# Reading a helix: antibody mutations against archaeal SepF

The target is SepF, a cell division protein from Archaea; the chain used here may be one domain of it. The binder is an antibody Fv, a heavy-chain and a light-chain variable domain. The part of SepF it covers is mostly helix, running from Asn30 to Asn41. This stretch mixes charge (Asp31, Asp34, Lys36, Lys37, Glu38) with the broad aromatic face of Tyr40. Asp72 and Thr73 on another helix and Glu18, Gly42 and Met90 in loops complete the surface.

Both the complexes and the verdicts below are computed from models of antibody and target together; nothing here has been measured.

Target sequence: MDLDLSDYEEVVENEPAEMYIRIAELNNLNDIPDLKKEIYNGNMLLVDISLIKQDKFNLDRAIKELKQVVEDTHGDIAGIGEDQIILAPMGVRINRSKIIGAKK

Starting antibody, heavy chain then light chain: VH: QVQLVQSGAEVKKPGASVKVSCKASGYTFRFYFMHWVRQAPGQGLEWMGWINIKNGLTNYTQMFQGRVTMTRDTSISTAYMEVSRLRSDDTAVYYCARSRMYNYHGTIFDVWGKGTTVTVSS VL: QSALTQPPSASGSPGQSVTISCTGTSSDVGRRSYVSWYQQHPGKAPKLMIYEDSKRPSGVPDRFSGSKSGNTASLTVSGLQAEDEADYYCSSDADGIDVVFGGGTKLTVL

Predicted starting complex, target first:
């Protein structure tokens, strides 16, 4: 893949968007407040959980806290594949049906 | 030029409600939170909460939960803050202050209204 | 929700430097949160002096500087002038999205 997320950052910095998709790696529970702030700001999140998955206790706590954030904000949360989750702010719903791919 | 113009001073009796307005101009209203901060006579600044102008989501401190309502009308670029069941210790200057969403680190109050004095006395 | 700790007062003579501290916790100042500083003259609204720990908005003289180490942020006013006499407040995010102010410091210019 020849598309790098950093290549687009400078193009959009001068024109604020209505919403951003923010990218994060969740390493420990101290990361949760930063993720929460993004949802309250009205942004979507794509969060890589591969590193925290090795710590099942903290993973479960993190998921519980993120579920509470989306309940409080009337947003949404869903898993994508094995190692990623997506969070949506108020007013955005995640359709769990794939438009292309096998039904599960 | 960016400014926040607040409604005039209010005198209320205990048990009443007060609604303060904050009209924004000179910027894109929906890209900001509006915060409300009060200051009792001789006291420091006390943050009350915010409203996300874009979607109307609110967040209040526990002290004001159930007594404060923050709203906005984007068609006239105006935010509102209402405190119900007023007590004498709600006597304060109430400020609106904006903070920018998106691409900012931390909460930054770069523009403030001039304040609305609310006096609660029997 | 706890306030950030500031000394209630500070003073200096014209031309000197004064440093005002703002101490919080690992959940606010010491977390990846950023600290802002506000100046308030009597009867006026607060004015932003420092944001993101150490940055100055346009129009704020460079004699105002900010720093942060651990759970403590500092505002330094160098070259003290009479008009610097005011109340000074720090602020930080608390546990993500709430805002907390310090108790305020009354700066007196002798």
């Amino acid at each position: 893949m020849d598309l790098d997320l950093s290549d687009y950052e400078e193009v959009v910095e001068n024109e604020p968007a209505e919403m951003y998709i923010r990218i994060a790696e969740l390493n420990n529970l101290n990361d949760i407040p930063d993720l929460k702030k993004e949802i309250y700001n009205g942004n979507m999140l794509l969060v890589d959980i591969s590193l925290i998955k090795q710590d099942k206790f903290n993973l479960d706590r993190a998921i519980k806290e993120l579920k509470q954030v989306v309940e409080d904000t009337h947003g949404d949360i869903a898993g994508i594949g094995e190692d990623q989750i997506i969070l949506a702010p108020m007013g955005v719903r995640i359709n769990r049906s794939k438009i292309i791919g096998a039904k599960k | 030029q960016v400014q926040l113009v607040q409604s005039g001073a209010e005198v209320k009796k205990p048990g009443a409600s007060v609604k303060v307005s904050c009209k924004a101009s000179g910027y894109t209203f929906r890209f900001y939170f509006m915060h409300w901060v009060r200051q009792a006579p001789g006291q420091g600044l006390e943050w009350m909460g915010w409203i996300n102008i874009k979607n109307g989501l609110t967040n209040y401190t526990q002290m004001f939960q159930g007594r404060v309502t923050m709203t906005r009308d984007t068609s006239i670029s105006t935010a509102y803050m209402e405190v119900s069941r007023l007590r004498s210790d709600d006597t304060a200057v109430y400020y609106c202050a904006r903070s920018r969403m998106y691409n900012y680190h931390g909460t930054i109050f770069d523009v403030w209204g001039k304040g609305t004095t609310v006096t609660v006395s029997s | 929700q706890s306030a950030l700790t500031q000394p209630p007062s500070a003073s200096g003579s014209p031309g000197q430097s004064v440093t005002i501290s703002c101490t919080g916790t690992s959940s606010d100042v010491g977390r990846r949160s950023y600290v802002s500083w506000y100046q308030q003259h009597p009867g006026k609204a607060p004015k932003l002096m420092i944001y993101e720990d150490s940055k100055r908005p346009s129009g704020v003289p460079d004699r105002f500087s900010g720093s942060k180490s651990g759970n403590t942020a500092s505002l330094t006013v160098s070259g003290l002038q009479a008009e610097d006499e005011a109340d000074y407040y720090c602020s930080s995010d608390a546990d993500g999205i709430d805002v907390v102010f310090g108790g305020g410091t009354k700066l007196t210019v002798l």

Residues are numbered sequentially along each chain, not by an antibody scheme.

At the start, heavy-chain Trp50 and Leu57 in CDR-H2 pack on target Tyr40, and Leu57 also reaches Thr73 and Met90. Light-chain Ile97 in CDR-L3 lies against Lys36, Lys37 and Tyr40. Around them are charged pairs: heavy-chain Arg30 with Glu18, light-chain Arg31 and Arg32 with Asp34, and light-chain Asp93 with Lys37. Each round tests one or two mutations on the working design, the best so far.

## Heavy-chain phenylalanine in place of Leu57, light-chain valine in place of Ile97

Q: Would the variant with phenylalanine in place of heavy-chain Leu57 and valine in place of light-chain Ile97 be a stronger or a weaker candidate for binding SepF?

A: Weaker, by prediction, so the working design stays as it was. Leu57 packs on Tyr40, Thr73 and Met90, and Ile97 on Lys36, Lys37 and Tyr40. With both changed, the model can't settle on a placement, so there are no new contacts to read. Phenylalanine may be too bulky for Leu57's site, but this round alone can't separate the two mutations.

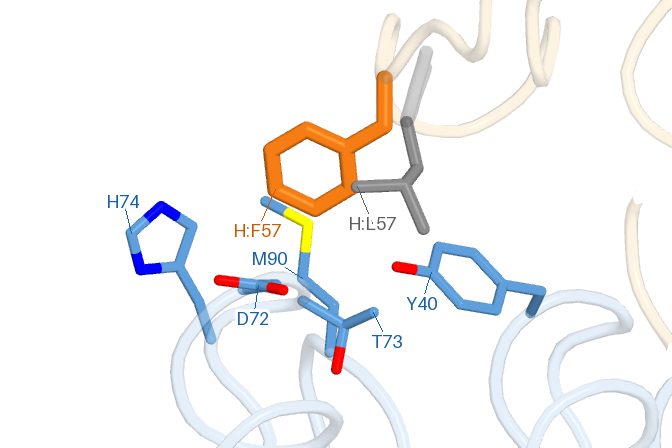
Phenylalanine in place of heavy-chain Leu57, near target Tyr40, Asp72, Thr73, His74 and Met90; the old side chain is gray, the new one orange and the target blue. These views use one predicted model apiece and draw its polar contacts as dashes; the discussion ignores those that don't recur across predictions.

## Heavy-chain isoleucine in place of Trp50, light-chain phenylalanine in place of Gly96

Q: Is binding impaired by isoleucine in place of heavy-chain Trp50 together with phenylalanine in place of light-chain Gly96?

A: Yes, the prediction is of severe impairment, and neither mutation is kept. Trp50 packs on target Tyr40, while Gly96, in CDR-L3, only skims Pro33 and Lys37. The variant gives no dependable pose. A likely reason is that isoleucine can't offer Tyr40 an aromatic partner, though the bulk added at Gly96 could also contribute.

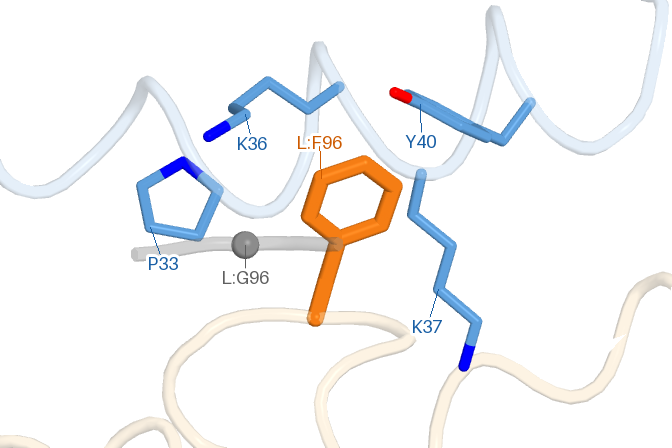
Phenylalanine in place of light-chain Gly96, near target Pro33, Lys36, Lys37 and Tyr40.

## Light-chain tryptophan in place of Ile97

Q: Is the interaction with SepF likely to be reinforced by tryptophan in place of light-chain Ile97?

A: No, it is predicted to be undermined, and Ile97 stays. The isoleucine sits against Lys36, Lys37 and Tyr40, which might seem to invite a larger, aromatic side chain. Yet the model finds no reliable arrangement with tryptophan there. The probable problem is size: this mutation stands alone, so the loss belongs to it.

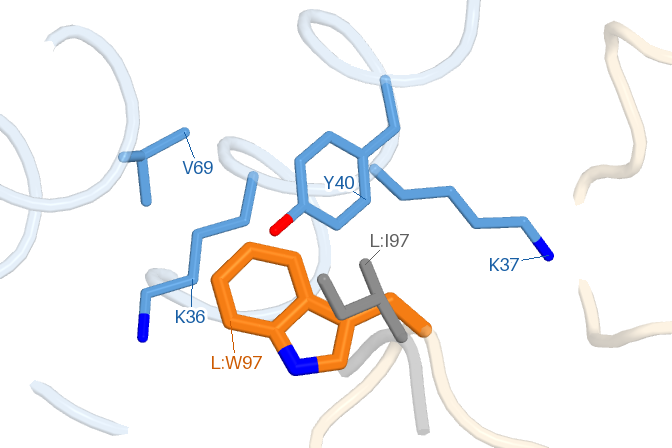
Tryptophan in place of light-chain Ile97, near target Lys36, Lys37, Tyr40 and Val69.

## Light-chain valine in place of Ile97

Q: Would valine in place of light-chain Ile97, this time by itself, make a stronger or a weaker candidate for binding SepF?

A: Much stronger, by prediction, and Val97 joins the working design. It keeps the packing on Lys36, Lys37 and Tyr40. Nearby, light-chain Arg32 now packs on Asp34, and light-chain Tyr34 forms a hydrogen bond to the same aspartate. A slightly smaller side chain seems to suit this spot. The result also recasts the first round: with valine favorable alone, phenylalanine at heavy-chain position 57 is the likely source of that loss.

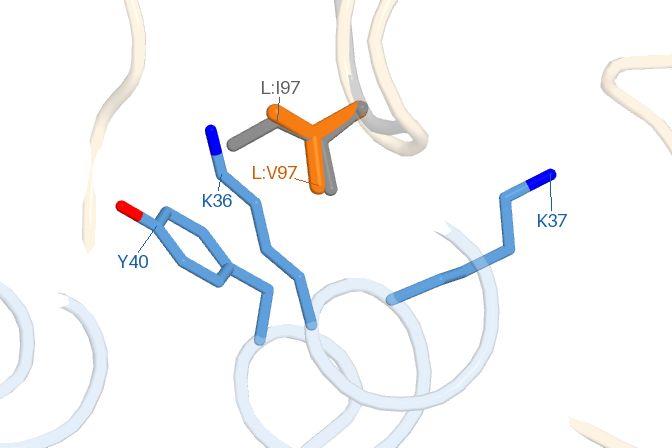
Valine in place of light-chain Ile97, near target Lys36, Lys37 and Tyr40.

## Heavy-chain phenylalanine in place of Tyr102, light-chain glutamate in place of Asp93

Q: Is binding impaired by phenylalanine in place of heavy-chain Tyr102 and glutamate in place of light-chain Asp93?

A: Not at all; it is predicted to improve, and both mutations are carried forward. Tyr102, in CDR-H3, packs on Pro16 and Tyr20, and its side chain hydrogen-bonds to the backbone of Ala17 and Glu18. The modeled pose then shifts: Phe102 packs on Lys37 and Asn41, with its own backbone hydrogen-bonded to Asn41. Glu93 keeps the salt bridge with Lys37.

Heavy-chain Tyr104 now packs on Asp34 and hydrogen-bonds to its backbone and to Glu38, while heavy-chain Phe33 and Asn55 lose their packing on Asn41 and Met90. Losing the hydroxyl may free position 102 to leave its old polar contacts, but the gain belongs to the pair.

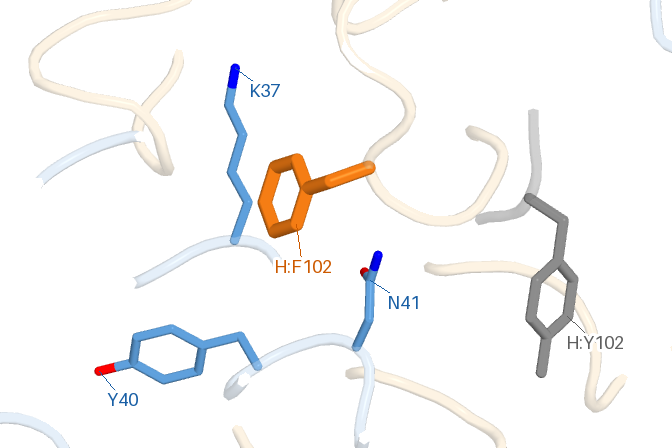
Phenylalanine in place of heavy-chain Tyr102, near target Lys37, Tyr40 and Asn41, with the old binder laid onto the new pose.

## Light-chain histidine in place of Arg32, light-chain tyrosine in place of Asp95

Q: Is the interaction with SepF likely to be reinforced by histidine in place of light-chain Arg32 and tyrosine in place of light-chain Asp95?

A: No, the prediction is that it is weakened, so both original residues stay. Arg32, in CDR-L1, pairs with Asp31 and Asp34; His32 holds no lasting contact. Asp95, in CDR-L3, pairs with Lys36; Tyr95 makes only a marginal approach to Glu65. The pose moves, and heavy-chain Tyr104 loses its packing on Lys37 and Glu38. Giving up charged pairs on both sides is a plausible cause, with the shares unknown.

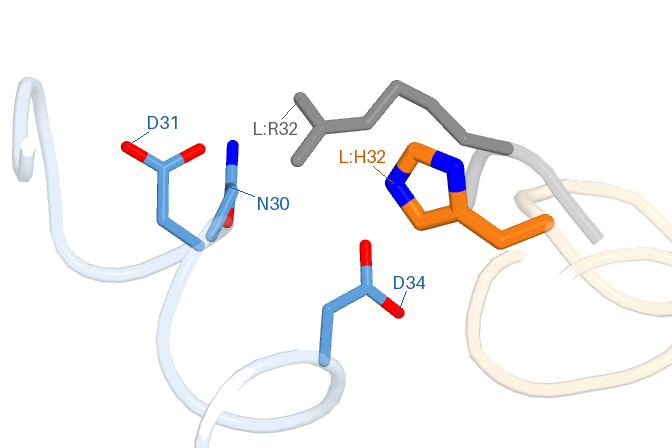
Histidine in place of light-chain Arg32, near target Asn30, Asp31 and Asp34.

## Heavy-chain glutamine in place of Arg30, heavy-chain phenylalanine in place of Trp50

Q: Would glutamine in place of heavy-chain Arg30 and phenylalanine in place of heavy-chain Trp50 give a stronger or a weaker candidate for binding SepF?

A: Stronger, by prediction, and the working design takes on both. Arg30, in CDR-H1, gives up its salt bridge with Glu18, and Gln30 has no stable contact. Phe50 still packs on Tyr40. As the pose adjusts, heavy-chain Asn59 and Phe102 also pack on Tyr40, and the backbone of light-chain Gly96 hydrogen-bonds to Lys37. The smaller aromatic ring may allow this closer gathering around Tyr40, but the two mutations were not tested apart.

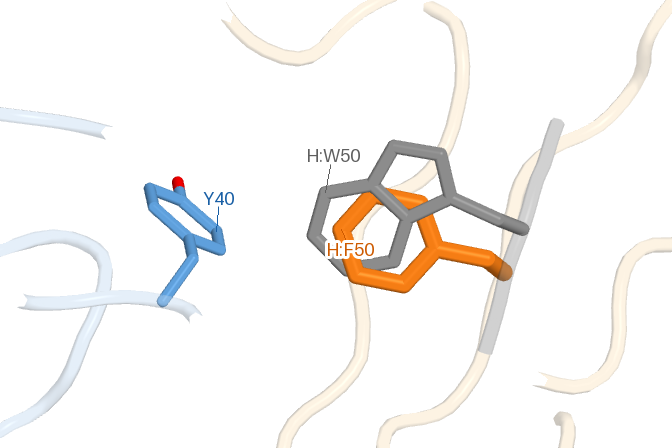
Phenylalanine in place of heavy-chain Trp50, near target Tyr40.

## Light-chain serine in place of Arg32

Q: Is binding impaired by serine in place of light-chain Arg32?

A: No, it is predicted to hold at about the same level, and the working design keeps Arg32. The arginine's salt bridge with Asp34 disappears, and Ser32 puts nothing lasting in its place. This bridge therefore seems to add little. That makes the loss of Arg32 a less convincing explanation for the earlier histidine and tyrosine pair.

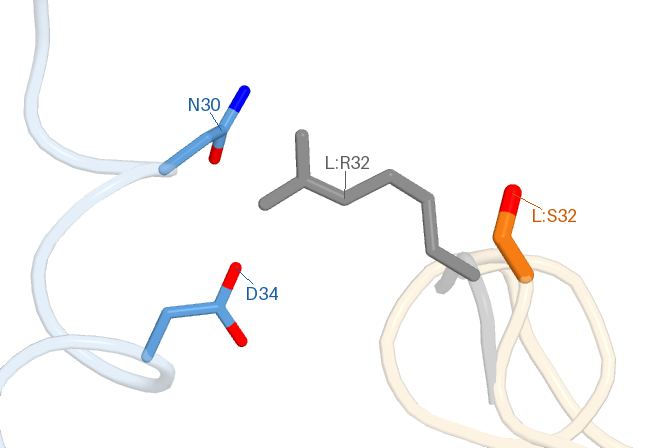
Serine in place of light-chain Arg32, near target Asn30 and Asp34.

## Heavy-chain alanine in place of Leu57, light-chain alanine in place of Gly96

Q: Is the interaction with SepF likely to be reinforced by alanine in place of heavy-chain Leu57 and alanine in place of light-chain Gly96?

A: No, it is predicted to suffer, and neither is adopted. Leu57 touches Tyr40, Thr73 and Met90; Ala57 reaches only Met90. At position 96, the backbone hydrogen bond to Lys37 gives way to packing on Pro33. Heavy-chain Lys54 also loses its bond to the backbone of Asn41. Alanine is probably too small to fill Leu57's place, though the change at Gly96 may share the blame.

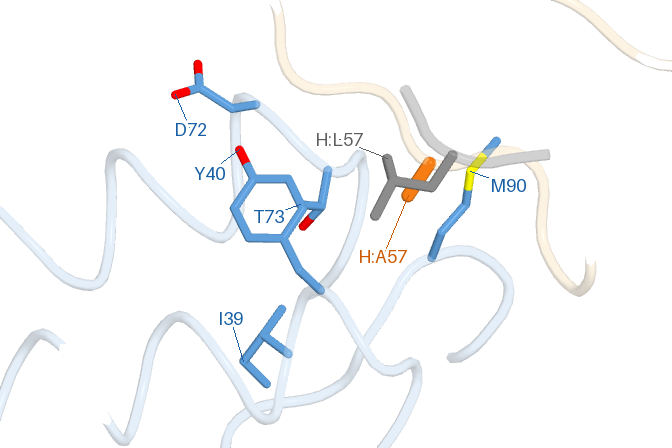
Alanine in place of heavy-chain Leu57, near target Ile39, Tyr40, Asp72, Thr73 and Met90.

## Heavy-chain phenylalanine in place of Lys54, heavy-chain proline in place of Leu57

Q: Would phenylalanine in place of heavy-chain Lys54 and proline in place of heavy-chain Leu57 make a stronger or a weaker candidate for binding SepF?

A: Far weaker, by prediction, so both CDR-H2 residues remain. The side chain of Lys54 hydrogen-bonds to the backbone of Glu18 and Asn41, and Leu57 packs on Tyr40, Thr73 and Met90. The variant yields no trustworthy pose. Phenylalanine can't make Lys54's side-chain hydrogen bonds, and proline's rigidity may disturb the loop; the pair leaves their shares open.

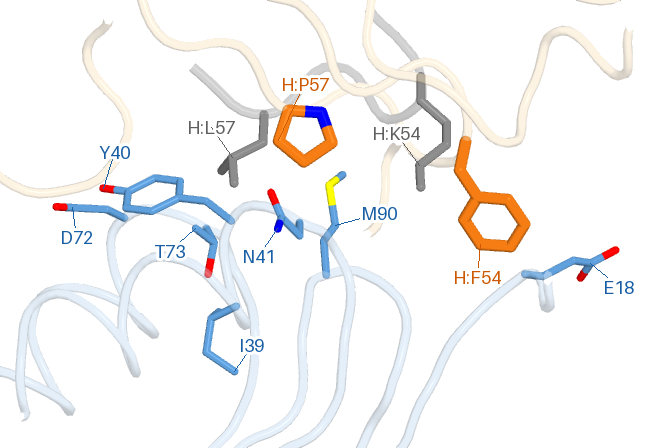
Phenylalanine in place of heavy-chain Lys54 and proline in place of Leu57, near target Glu18, Tyr40, Asn41, Thr73 and Met90.

## Light-chain aspartate in place of Glu93, light-chain isoleucine in place of Val97

Q: Is binding impaired by aspartate in place of light-chain Glu93 and isoleucine in place of light-chain Val97?

A: Yes, impairment is predicted, and the working design keeps Glu93 and Val97. Ile97 packs on the same Lys36, Lys37 and Tyr40, but Asp93 loses the salt bridge with Lys37. Light-chain Arg31 also loses its links to Asn30 and Asp34. Aspartate's shorter side chain may not reach Lys37 in this pose, although it did in the starting one.

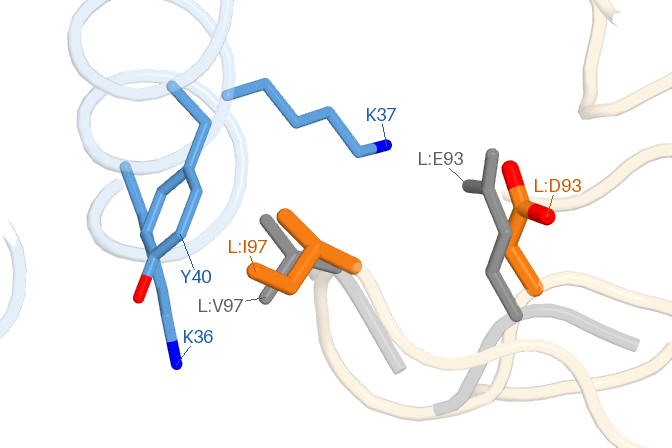
Aspartate in place of light-chain Glu93 and isoleucine in place of Val97, near target Lys36, Lys37 and Tyr40.

## Heavy-chain leucine in place of Phe50

Q: Is the interaction with SepF likely to be reinforced by leucine in place of heavy-chain Phe50?

A: No, it is predicted to be badly undermined, and Phe50 stays. Leu50 has no firm hold on Tyr40, and heavy-chain Phe102 loses its packing on Lys37 and Tyr40. New contacts from heavy-chain Phe33 to Asn41 and Tyr104 to Arg22 don't make up for this. Leucine is greasy but not aromatic, which is probably what Tyr40 misses.

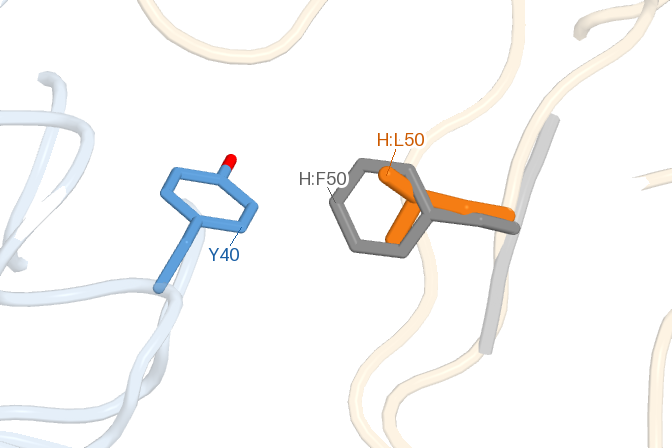
Leucine in place of heavy-chain Phe50, near target Tyr40.

## Heavy-chain methionine in place of Leu57, light-chain methionine in place of Glu93

Q: Would methionine in place of heavy-chain Leu57 and methionine in place of light-chain Glu93 give a stronger or a weaker candidate for binding SepF?

A: Much weaker, by prediction, and both are dropped. Met57 keeps the packing on Tyr40, Thr73 and Met90. Met93, having no charge, can't form Glu93's salt bridge with Lys37, and heavy-chain Tyr104 also loses contacts with Asp34 and Lys37. The missing charge looks like the clearer fault, but the mutations came together.

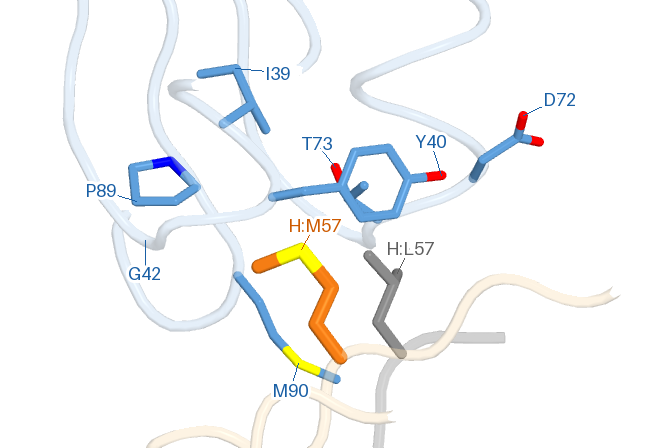
Methionine in place of heavy-chain Leu57, near target Tyr40, Gly42, Asp72, Thr73 and Met90.

## Light-chain serine in place of Arg31

Q: Is binding impaired by serine in place of light-chain Arg31?

A: No, the prediction is essentially unchanged, and Arg31 remains in the working design. Arg31 hydrogen-bonds to the backbone of Asn30, packs on Pro33 and pairs with Asp34, and Ser31 does none of this. But the arginine also sits near Lys37, another positive charge, and that repulsion may offset its attractions.

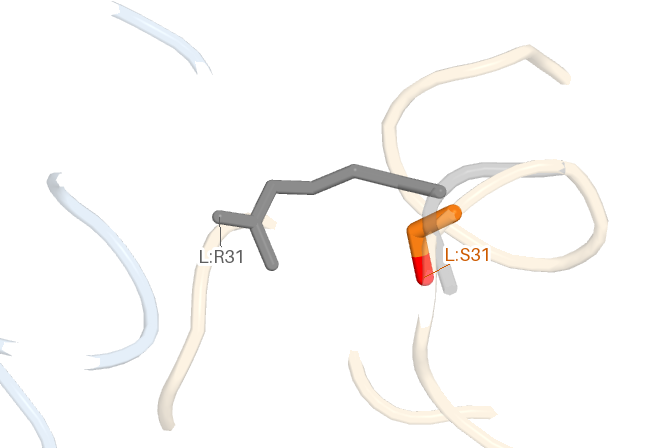
Serine in place of light-chain Arg31, with the old binder laid onto the new pose and no target residue close enough to be drawn.

## Heavy-chain lysine in place of Gly56, heavy-chain tyrosine in place of Phe102

Q: Is the interaction with SepF likely to be reinforced by lysine in place of heavy-chain Gly56 and tyrosine in place of heavy-chain Phe102?

A: No, a large loss is predicted, and the working design stands. Lys56 finds no lasting partner. Phe102 packs on Lys37, Tyr40 and Asn41, whereas Tyr102 turns to Tyr20 in a shifted pose. Heavy-chain Tyr104 loses its hold on Asp34. The added hydroxyl may favor the other pose, but lysine's part can't be excluded.

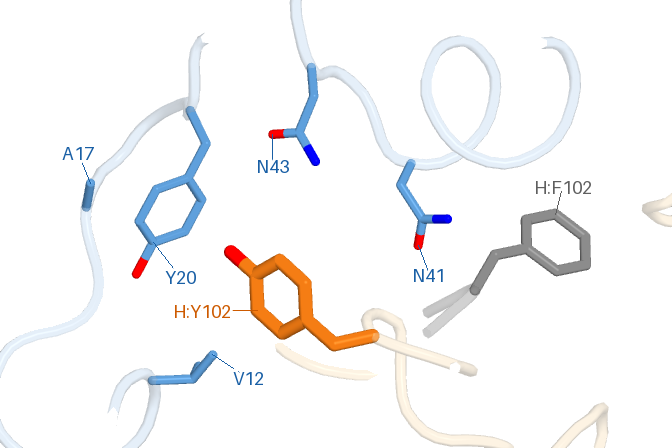
Tyrosine in place of heavy-chain Phe102, near target Val12, Ala17, Tyr20, Asn41 and Asn43, with the old binder laid onto the new pose.

## The best design

The best design is the one that entered the last round. It carries heavy-chain Gln30, Phe50 and Phe102 and light-chain Glu93 and Val97, and is predicted to bind far better than the start.

Best antibody, heavy chain then light chain: VH: QVQLVQSGAEVKKPGASVKVSCKASGYTFQFYFMHWVRQAPGQGLEWMGFINIKNGLTNYTQMFQGRVTMTRDTSISTAYMEVSRLRSDDTAVYYCARSRMFNYHGTIFDVWGKGTTVTVSS VL: QSALTQPPSASGSPGQSVTISCTGTSSDVGRRSYVSWYQQHPGKAPKLMIYEDSKRPSGVPDRFSGSKSGNTASLTVSGLQAEDEADYYCSSEADGVDVVFGGGTKLTVL

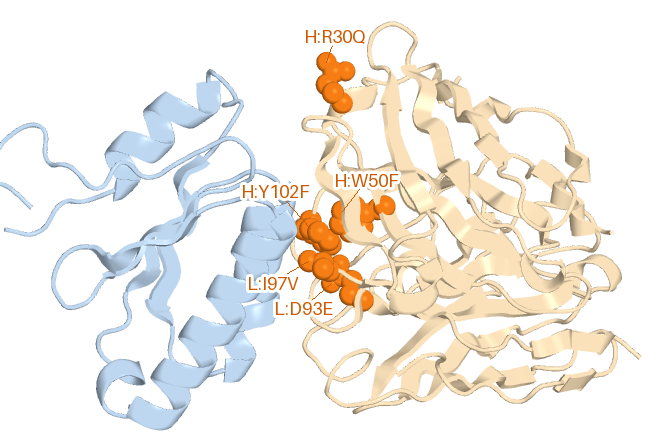
The whole complex, with SepF in pale blue, the antibody in pale orange and the side chains that differ from the start as orange spheres.

## What this surface wants from a binder

The predictions favor a compact grip on Tyr40. Heavy-chain position 50 wants an aromatic side chain: leucine alone is costly, and isoleucine fails in a pair. Phenylalanine arrives in a favorable pair, so its edge over tryptophan is unproven. Light-chain position 97 wants a small, branched, greasy residue. Valine does better than isoleucine, and tryptophan should be avoided.

Heavy-chain position 57 is best left as leucine. Phenylalanine looks harmful, while alanine, proline and methionine appear only in losing pairs. Phenylalanine at heavy-chain position 102 and glutamate at light-chain position 93, facing Lys37, are also favored, though never isolated. Keeping heavy-chain Lys54 and light-chain Gly96 is prudent on similar, paired evidence.

Not every charged contact earns its place. Light-chain Arg31 and Arg32 can each become serine with little predicted change, and heavy-chain Arg30 is replaced within a winning pair. On this helix, the predictions reward a good fit around Tyr40 and a negative charge facing Lys37 more than a high count of salt bridges.